Engineer: The target is a chalcone isomerase-like protein from Chitinimonas: MDTRLILALLASACMGLAQASWREVLPGAQSVGAGEMRWFGLKLYDAQLFSSAKPLDPRRPYALVLTYARQFQAKRIVAASLEQMEKLGAPKAQFPRWAEYMQRGFVDVQAGERITGVHLPGQGARFYAGERLTAAIDDPEFAQWFFAIWLDAKTSEPGLRRQLLGEAQ

The starting minibinder is: MSDDDDDDDEFEDLFSLFPGARFVLDMIDSGSFTEEDLENAVRHAKPGDPEQMALLRLIRRRYRAVQRRRAAAQ

Predicted structure:
């Protein structure tokens, strides 16, 4: 068989696999908890946390699925994420690199569209727009600070954190 | 006529105090923020909280400026 033909067939198969769901990297994932992000009564998104462990074991992989309630530009989602990381004490020297990661991973969203972040502790993060993998980030420090936005004890949204962790509903 | 982009520079500290404010600016700039959304935000704000009231004034001002720009472009 011609080697060029084999590579062409493999490329076609890989293109189909590039639309794989985030669930393929989280076998046995179940809902840990869910909540809403609101601002002055305005729903901005629904959030749902998935993991193979309930209650959450932060040393195991987990996925945070955001379903947006409104249209947002990707650049605004990146800016809001950096602002929250800075408030948590993240090292600002890293922000140009971390912005590049998020600019690669995030897309403009319409109401009802989803962005999913998968945390692979010790390895990094993967981002999905709907079912499509948009970025694989091999930077564990970035991933730790990014998911801290929702899950750190000092989050600016402690009610949402409790709902995502399945606590005291 | 004043450009409402100067308001972002003047109130940057307020944005850092209110999680999600950047998303609301995106809603306003993209046109997905409605008059009903503004009325809802007014109802949920705490009148005795000067930081919330300052942020609400900024959001109203930004929203009205976007509406003026759209009307002028027609």
């Amino acid at each position: 068989m011609d080697t060029r033909l084999i590579l062409a067939l493999l490329a076609s198969a890989c293109m189909g696999l590039a639309q794989a769901s985030w669930r393929e990297v989280l076998p046995g994932a179940q809902s840990v908890g869910a909540g809403e992000m609101r601002w002055f009564g305005l729903k901005l998104y629904d959030a749902q946390l998935f993991s193979s462990a309930k209650p959450l074991d932060p040393r195991r992989p987990y996925a945070l699925v955001l379903t947006y309630a409104r249209q947002f530009q990707a650049k605004r989602i990146v800016a809001a994420s950096l602002e929250q990381m800075e408030k948590l004490g993240a090292p600002k020297a890293q922000f140009p690199r971390w912005a590049e990661y998020m600019q690669r991973g995030f897309v403009d969203v319409q109401a009802g569209e989803r962005i999913t972040g998968v945390h692979l502790p010790g390895q990094g993060a993967r981002f999905y727009a709907g079912e499509r993998l948009t970025a694989a980030i091999d930077d564990p420090e970035f991933a730790q600070w990014f998911f801290a936005i929702w899950l750190d004890a000092k989050t600016s949204e402690p009610g949402l954190r409790r709902q995502l962790l399945g606590e005291a509903q | 006529m004043s450009d409402d982009d100067d308001d972002d520079d003047e109130f940057e500290d307020l944005f850092s105090l209110f999680p999600g404010a950047r998303f609301v600016l995106d809603m306003i700039d993209s046109g997905s923020f409605t008059e009903e959304d503004l009325e809802n935000a007014v109802r949920h704000a705490k009148p005795g909280d000067p930081e919330q009231m300052a942020l609400l004034r900024l959001i109203r001002r930004r929203y009205r400026a976007v509406q003026r720009r759209r009307a002028a472009a027609q």

Analyst: All structures and mutation effects here are inferred from computed predictions, not measured.

Engineer: I'm thinking about P19T, V24I, D37Q and N40L together for the binder. Worth it?

Analyst: Probably not; binding is predicted to fall. Originally, binder P19 rests on target S156, binder V24 on target W39, and binder D37 forms a salt bridge with target R70. The mutant cannot be placed reliably, and no single mutation can take the blame.

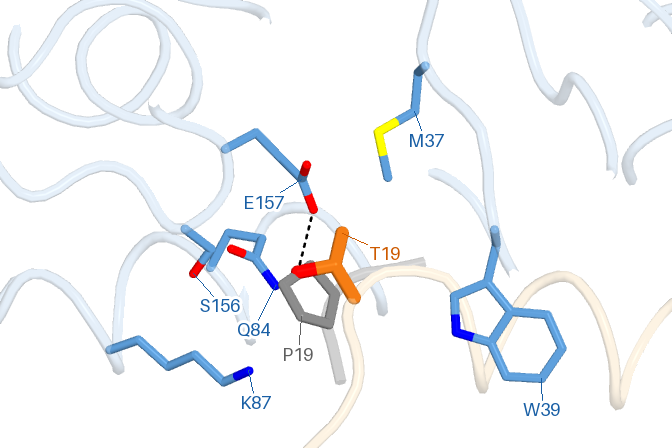
P19T, with the old side chain gray, the new one orange, and target residues including W39, S156 and E157 blue. Here and below, any dashes link polar atoms that lie close in one sampled model; the text goes by what most predictions agree on, which may be fewer bonds.

Engineer: True or false: D37S alone strengthens binding.

Analyst: False; predicted binding gets weaker. The modelled placement is again uncertain, but serine is short and neutral, so losing the salt bridge to target R70 and the packing against target L42 is a plausible cause.

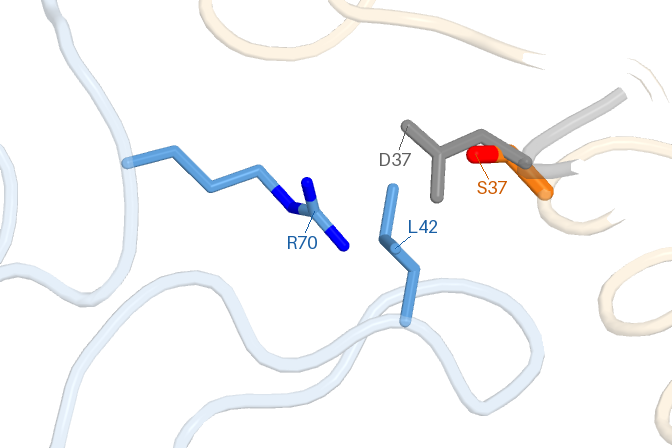
D37S with target L42 and R70.

Engineer: Does the Q52Y variant enhance binding?

Analyst: No, computed binding is about the same. Glutamine and tyrosine both lie against target F40 from the binder's fourth helix, so an aromatic ring seems to add little.

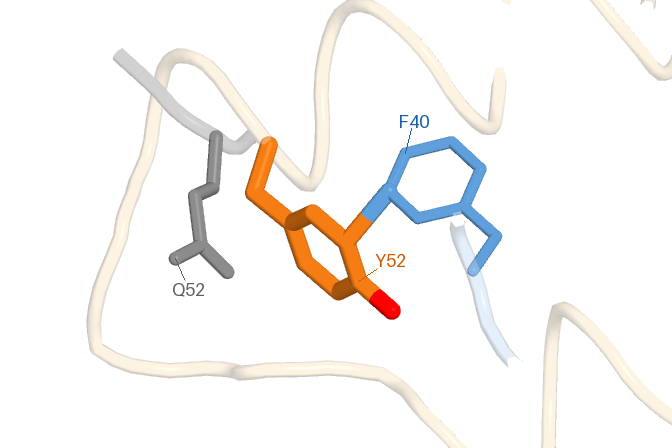
Q52Y with target F40.

Engineer: Give me a call on D29E: keep, cut, or indifferent?

Analyst: Keep; predicted binding improves, making this the template for the next step. The second-helix aspartate only grazes target R76, and glutamate has no stable partner, so local contacts don't explain the gain. Elsewhere, binder F18, P19 and L56 pick up target F40, E157 and W39, respectively.

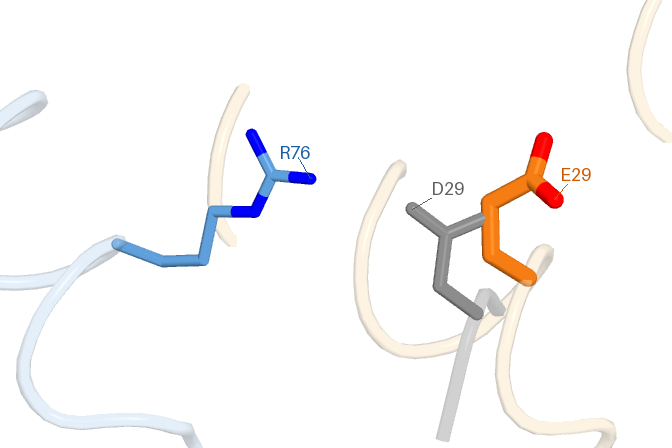
D29E with target R76.

Engineer: In what direction, if any, would F23L move binding?

Analyst: Upward, in the prediction, and it joins the template. From the second helix, both side chains sit against the target's hydrophobic patch of L44, F72, I77 and A80. The smaller leucine may fit more comfortably, and binder D26 gains a hydrogen bond to the backbone of target Q73.

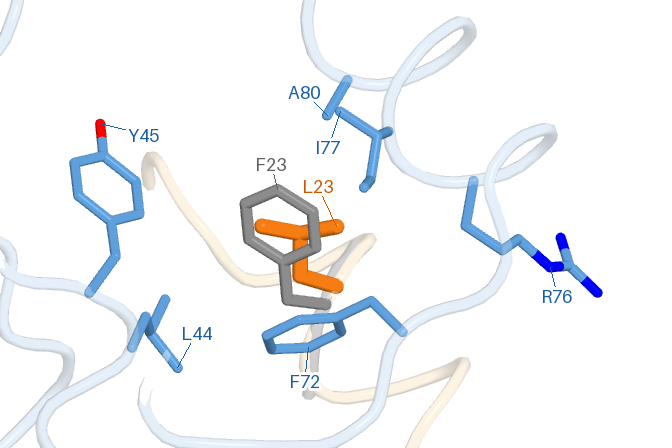
F23L with target L44, F72, I77 and A80.

Engineer: Is Q52M worth making?

Analyst: Probably not; binding is expected to drop. Methionine meets target F40 just as glutamine does, so the contacts leave the loss unexplained. The template keeps Q52.

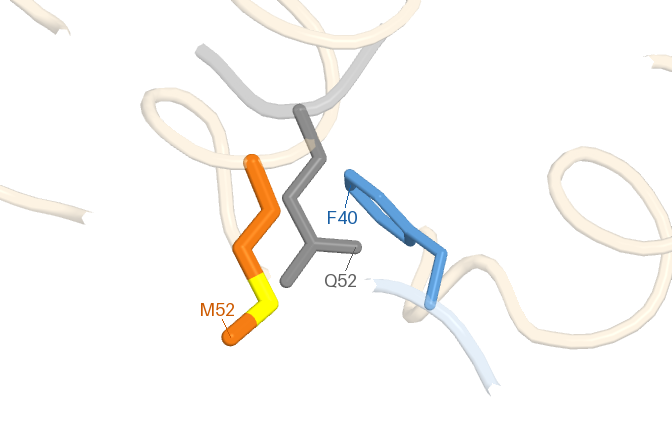
Q52M with target F40.

Engineer: True or false: F18M with A21R strengthens binding.

Analyst: False; modelled binding weakens. Binder R21 gains a salt bridge to target E83, but methionine in the loop only brushes target F40, where phenylalanine was seated, and binder L56 leaves target W39. The lost packing may outweigh the new charge pair.

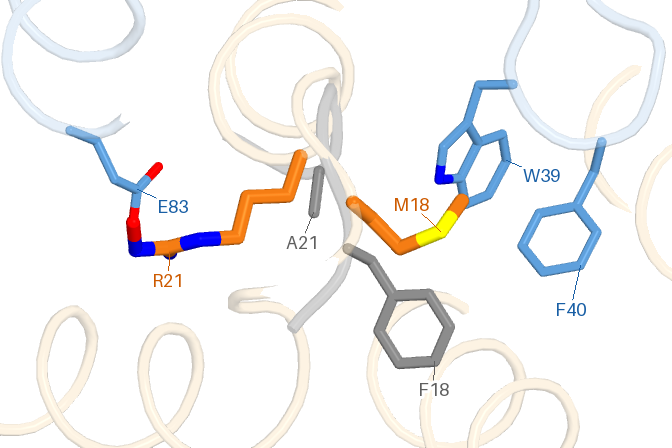
A21R and F18M with target W39, F40 and E83.

Engineer: Does combining F15M, L23M, S32E and L55F enhance binding?

Analyst: No, it greatly reduces predicted binding. Binder M23 touches target F72 and R76 but gives up the rest of the hydrophobic patch, and binder D26 loses its hydrogen bond to the target backbone. Binder E32 pairs with target R76, while position 55 retains its partners. The vacated patch is a likely contributor, though this step doesn't isolate it.

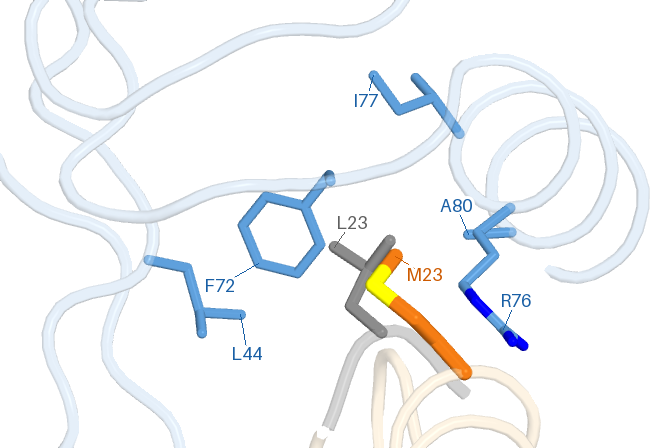
L23M with target L44, F72, R76, I77 and A80.

Engineer: Keep, cut, or indifferent on R22V with M27L?

Analyst: Keep; computed binding improves, and both second-helix mutations enter the template. Valine holds on to target A79 and A80 without arginine's salt bridge to target E83, suggesting that bridge is dispensable. Leucine retains methionine's contacts with target R70 and F72 but drops L42, and binder S32 now reaches target Q71. Compact nonpolar side chains may suit this face, but the credit can't be divided.

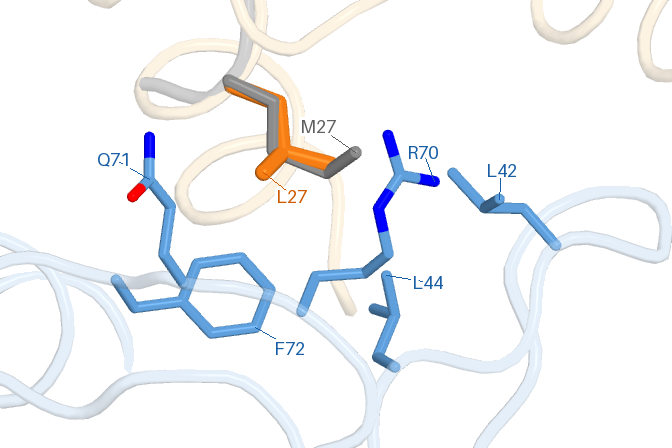
M27L with target L42, R70 and F72.

Engineer: Which way, if any, would L23W plus E29W move binding?

Analyst: Sharply downward, by prediction. Binder W29 finds no lasting partner. W23 still reaches the hydrophobic patch, but binder P19 and V22 come away from target S156 and A79, and binder D26 trades a hydrogen bond with target Q73 for a salt bridge with target R76. The bulky ring may be displacing the helix.

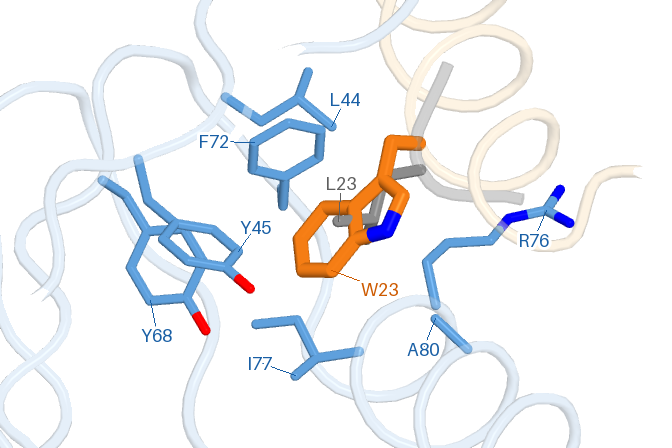
L23W with target L44, F72, I77 and A80.

Engineer: I'm considering E12Q, F15L, S30T and N40T. Worth it?

Analyst: Probably, yes. A gain in binding is predicted, and the template takes all four. Binder positions 30 and 40 previously just skimmed the target; now T30 sits against target Q73, and T40, on the third helix, against target G41 and L42. Threonine's methyl group may help fill those gaps. First-helix positions 12 and 15 still make little or no contact, though they could contribute too.

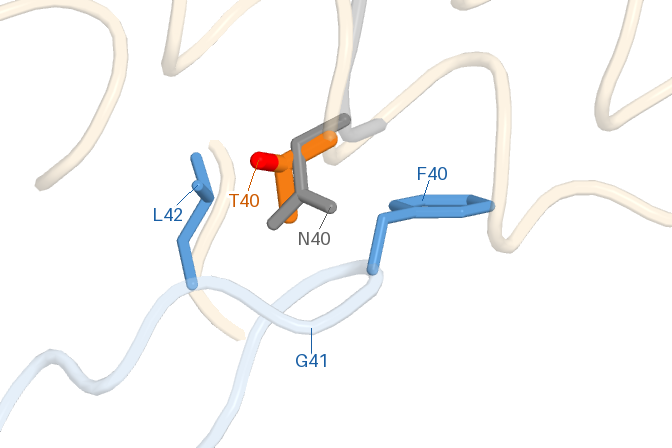
N40T with target F40, G41 and L42.

Engineer: True or false: F18Y with H44N strengthens binding.

Analyst: False; predicted binding is essentially unchanged. Tyrosine preserves the ring against target F40, and asparagine covers target F40 and G41 as histidine does. The template stays as it is.

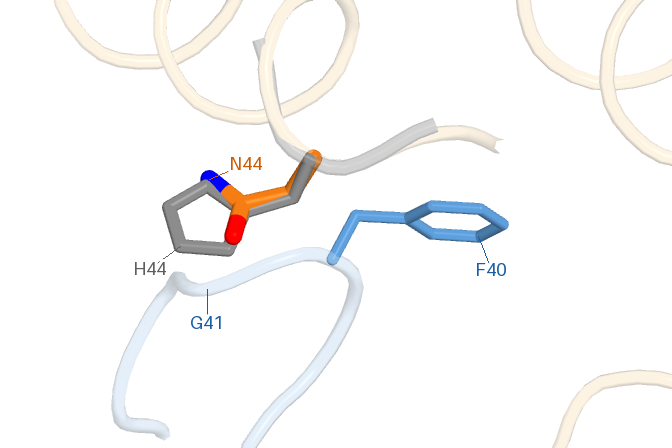
H44N with target F40 and G41.

Engineer: Does the variant with L23V, D37E, H44F and L56A enhance binding?

Analyst: No, a large loss is predicted. Binder V23 reaches only F72 in the target's patch, and binder A56 loses leucine's contact with target W39. Binder E37 and F44 keep their predecessors' partners, including the salt bridge to target R70. That points toward the two shortened side chains, without proving either responsible.

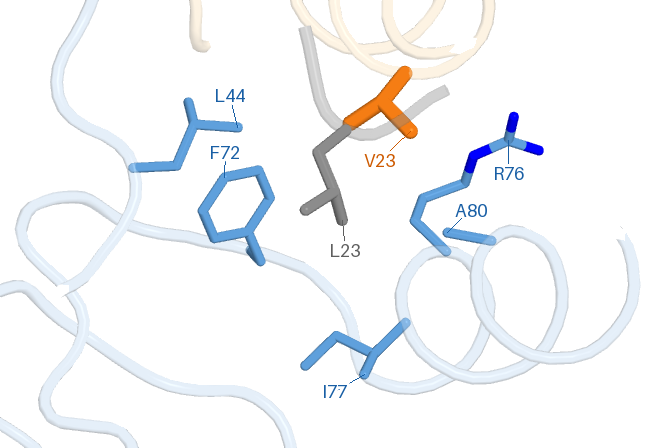
L23V with target L44, F72, I77 and A80.

Engineer: Your call on D26N: keep, cut, or indifferent?

Analyst: Indifferent; modelled binding is flat, so the template retains D26. Asparagine loses the salt bridge to target R76 but preserves the packing and the hydrogen bonds to target Q73. Shape and hydrogen bonding appear to matter more than charge here.

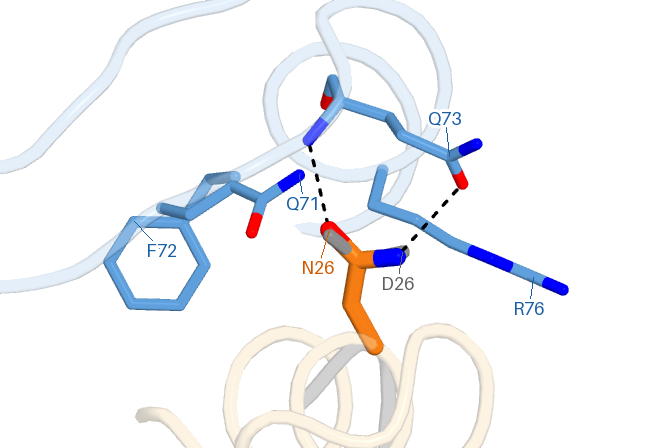
D26N with target F72, Q73 and R76.

Engineer: In what direction, if any, would H44N alone move binding?

Analyst: No direction; it is expected to stay put. This third-helix residue keeps target F40 and lets go of G41, apparently at little cost. H44 remains in the template.

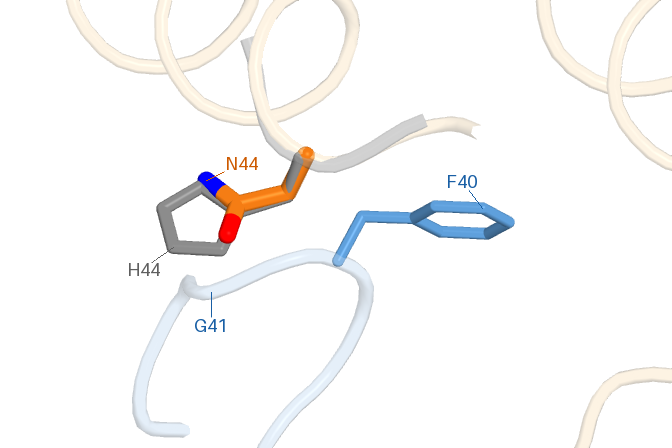
H44N with target F40 and G41.

Engineer: How about G20P, L23F, L25N and A45P? Worth it?

Analyst: Probably not; binding is predicted to fall. Binder P20 settles against target M37, W39 and E157, where glycine made only faint contacts. However, binder F23 misses target L44, binder P45 and F18 lose target F40, and binder N25 has no stable partner. Reversing the helpful F23L probably costs something, and the rigid prolines may reshape their loops.

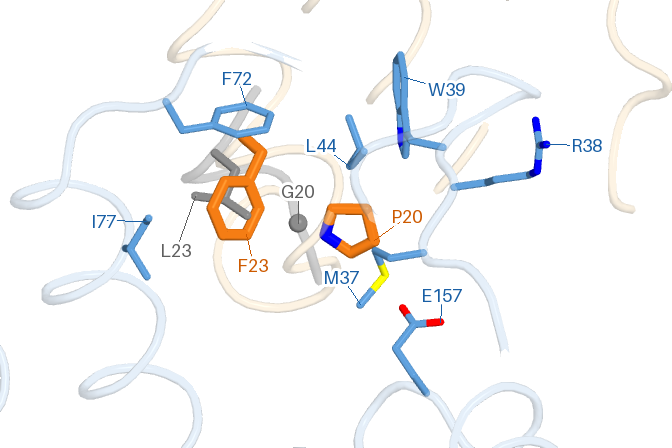
L23F and G20P with target M37, W39, L44, F72, I77 and E157.

Engineer: True or false: pairing F18Y with D26N strengthens binding.

Analyst: False; computed binding hardly moves, and neither is adopted. Tyrosine still leans on target F40 and asparagine still hydrogen-bonds to target Q73, consistent with both being conservative replacements.

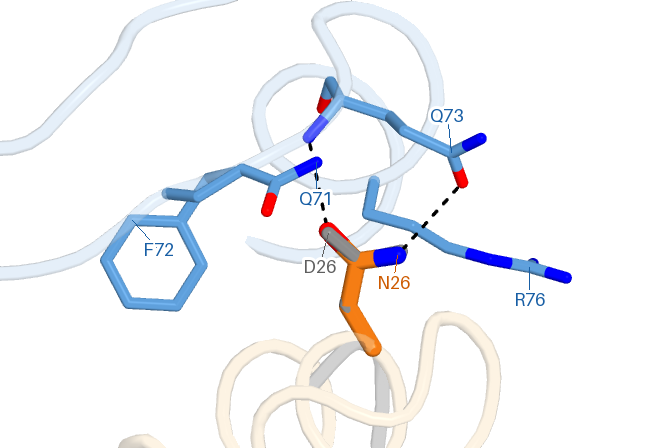
D26N with target Q71, F72, Q73 and R76.

Engineer: Does S16N with L23K enhance binding?

Analyst: No, predicted binding drops steeply. Binder position 16 keeps its backbone hydrogen bond to target K87, but lysine loses target L44 and I77, retaining only F72 and A80. Putting a charge against a hydrophobic patch is costly, which makes L23K the likelier cause.

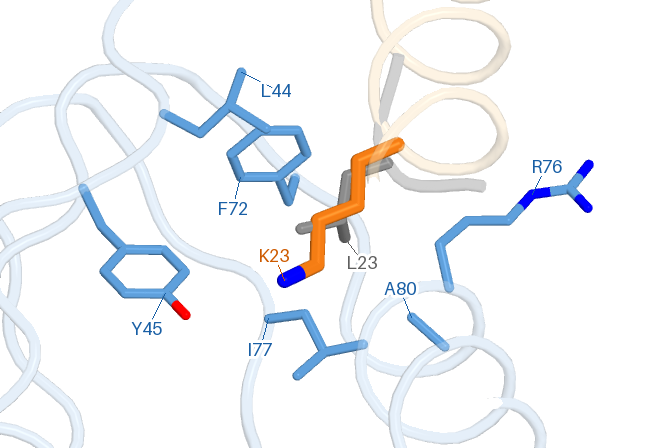
L23K with target L44, F72, I77 and A80.

Engineer: Which design comes out best overall?

Analyst: The template carrying E12Q, F15L, R22V, F23L, M27L, D29E, S30T and N40T. It is predicted to bind far better than the start, with a confidently modelled interface.

Its sequence is: MSDDDDDDDEFQDLLSLFPGAVLVLDLIETGSFTEEDLETAVRHAKPGDPEQMALLRLIRRRYRAVQRRRAAAQ

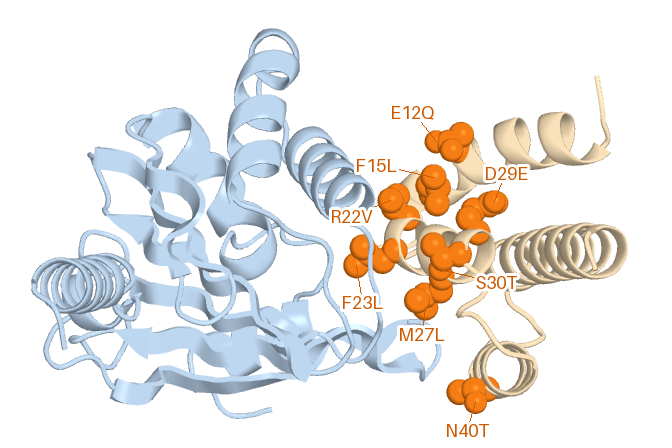
The final complex, with the target pale blue, the binder pale orange and the side chains that differ from the start as orange spheres.

Engineer: So what does this target want from a binder?

Analyst: The predictions favor leucine at binder position 23, against target L44, F72, I77 and A80. It beats phenylalanine directly, while designs with methionine, tryptophan, valine or lysine there fare far worse, always alongside other mutations. Around it, they favor nonpolar V22 and L27 on the binder, and aspartate or asparagine at 26 to hydrogen-bond with target Q73.

Target W39 and F40 are best covered by an aromatic residue at binder 18 and by binder V24, L55, L56 and I59. Binder D37 supplies an acid for target R70, and threonines at 30 and 40 appear to extend the packing. Binder position 44 accepts histidine or asparagine, and 52 glutamine or tyrosine.

The predictions argue against neutralizing binder position 37, placing methionine at 52, or giving up hydrophobic packing in exchange for a new salt bridge.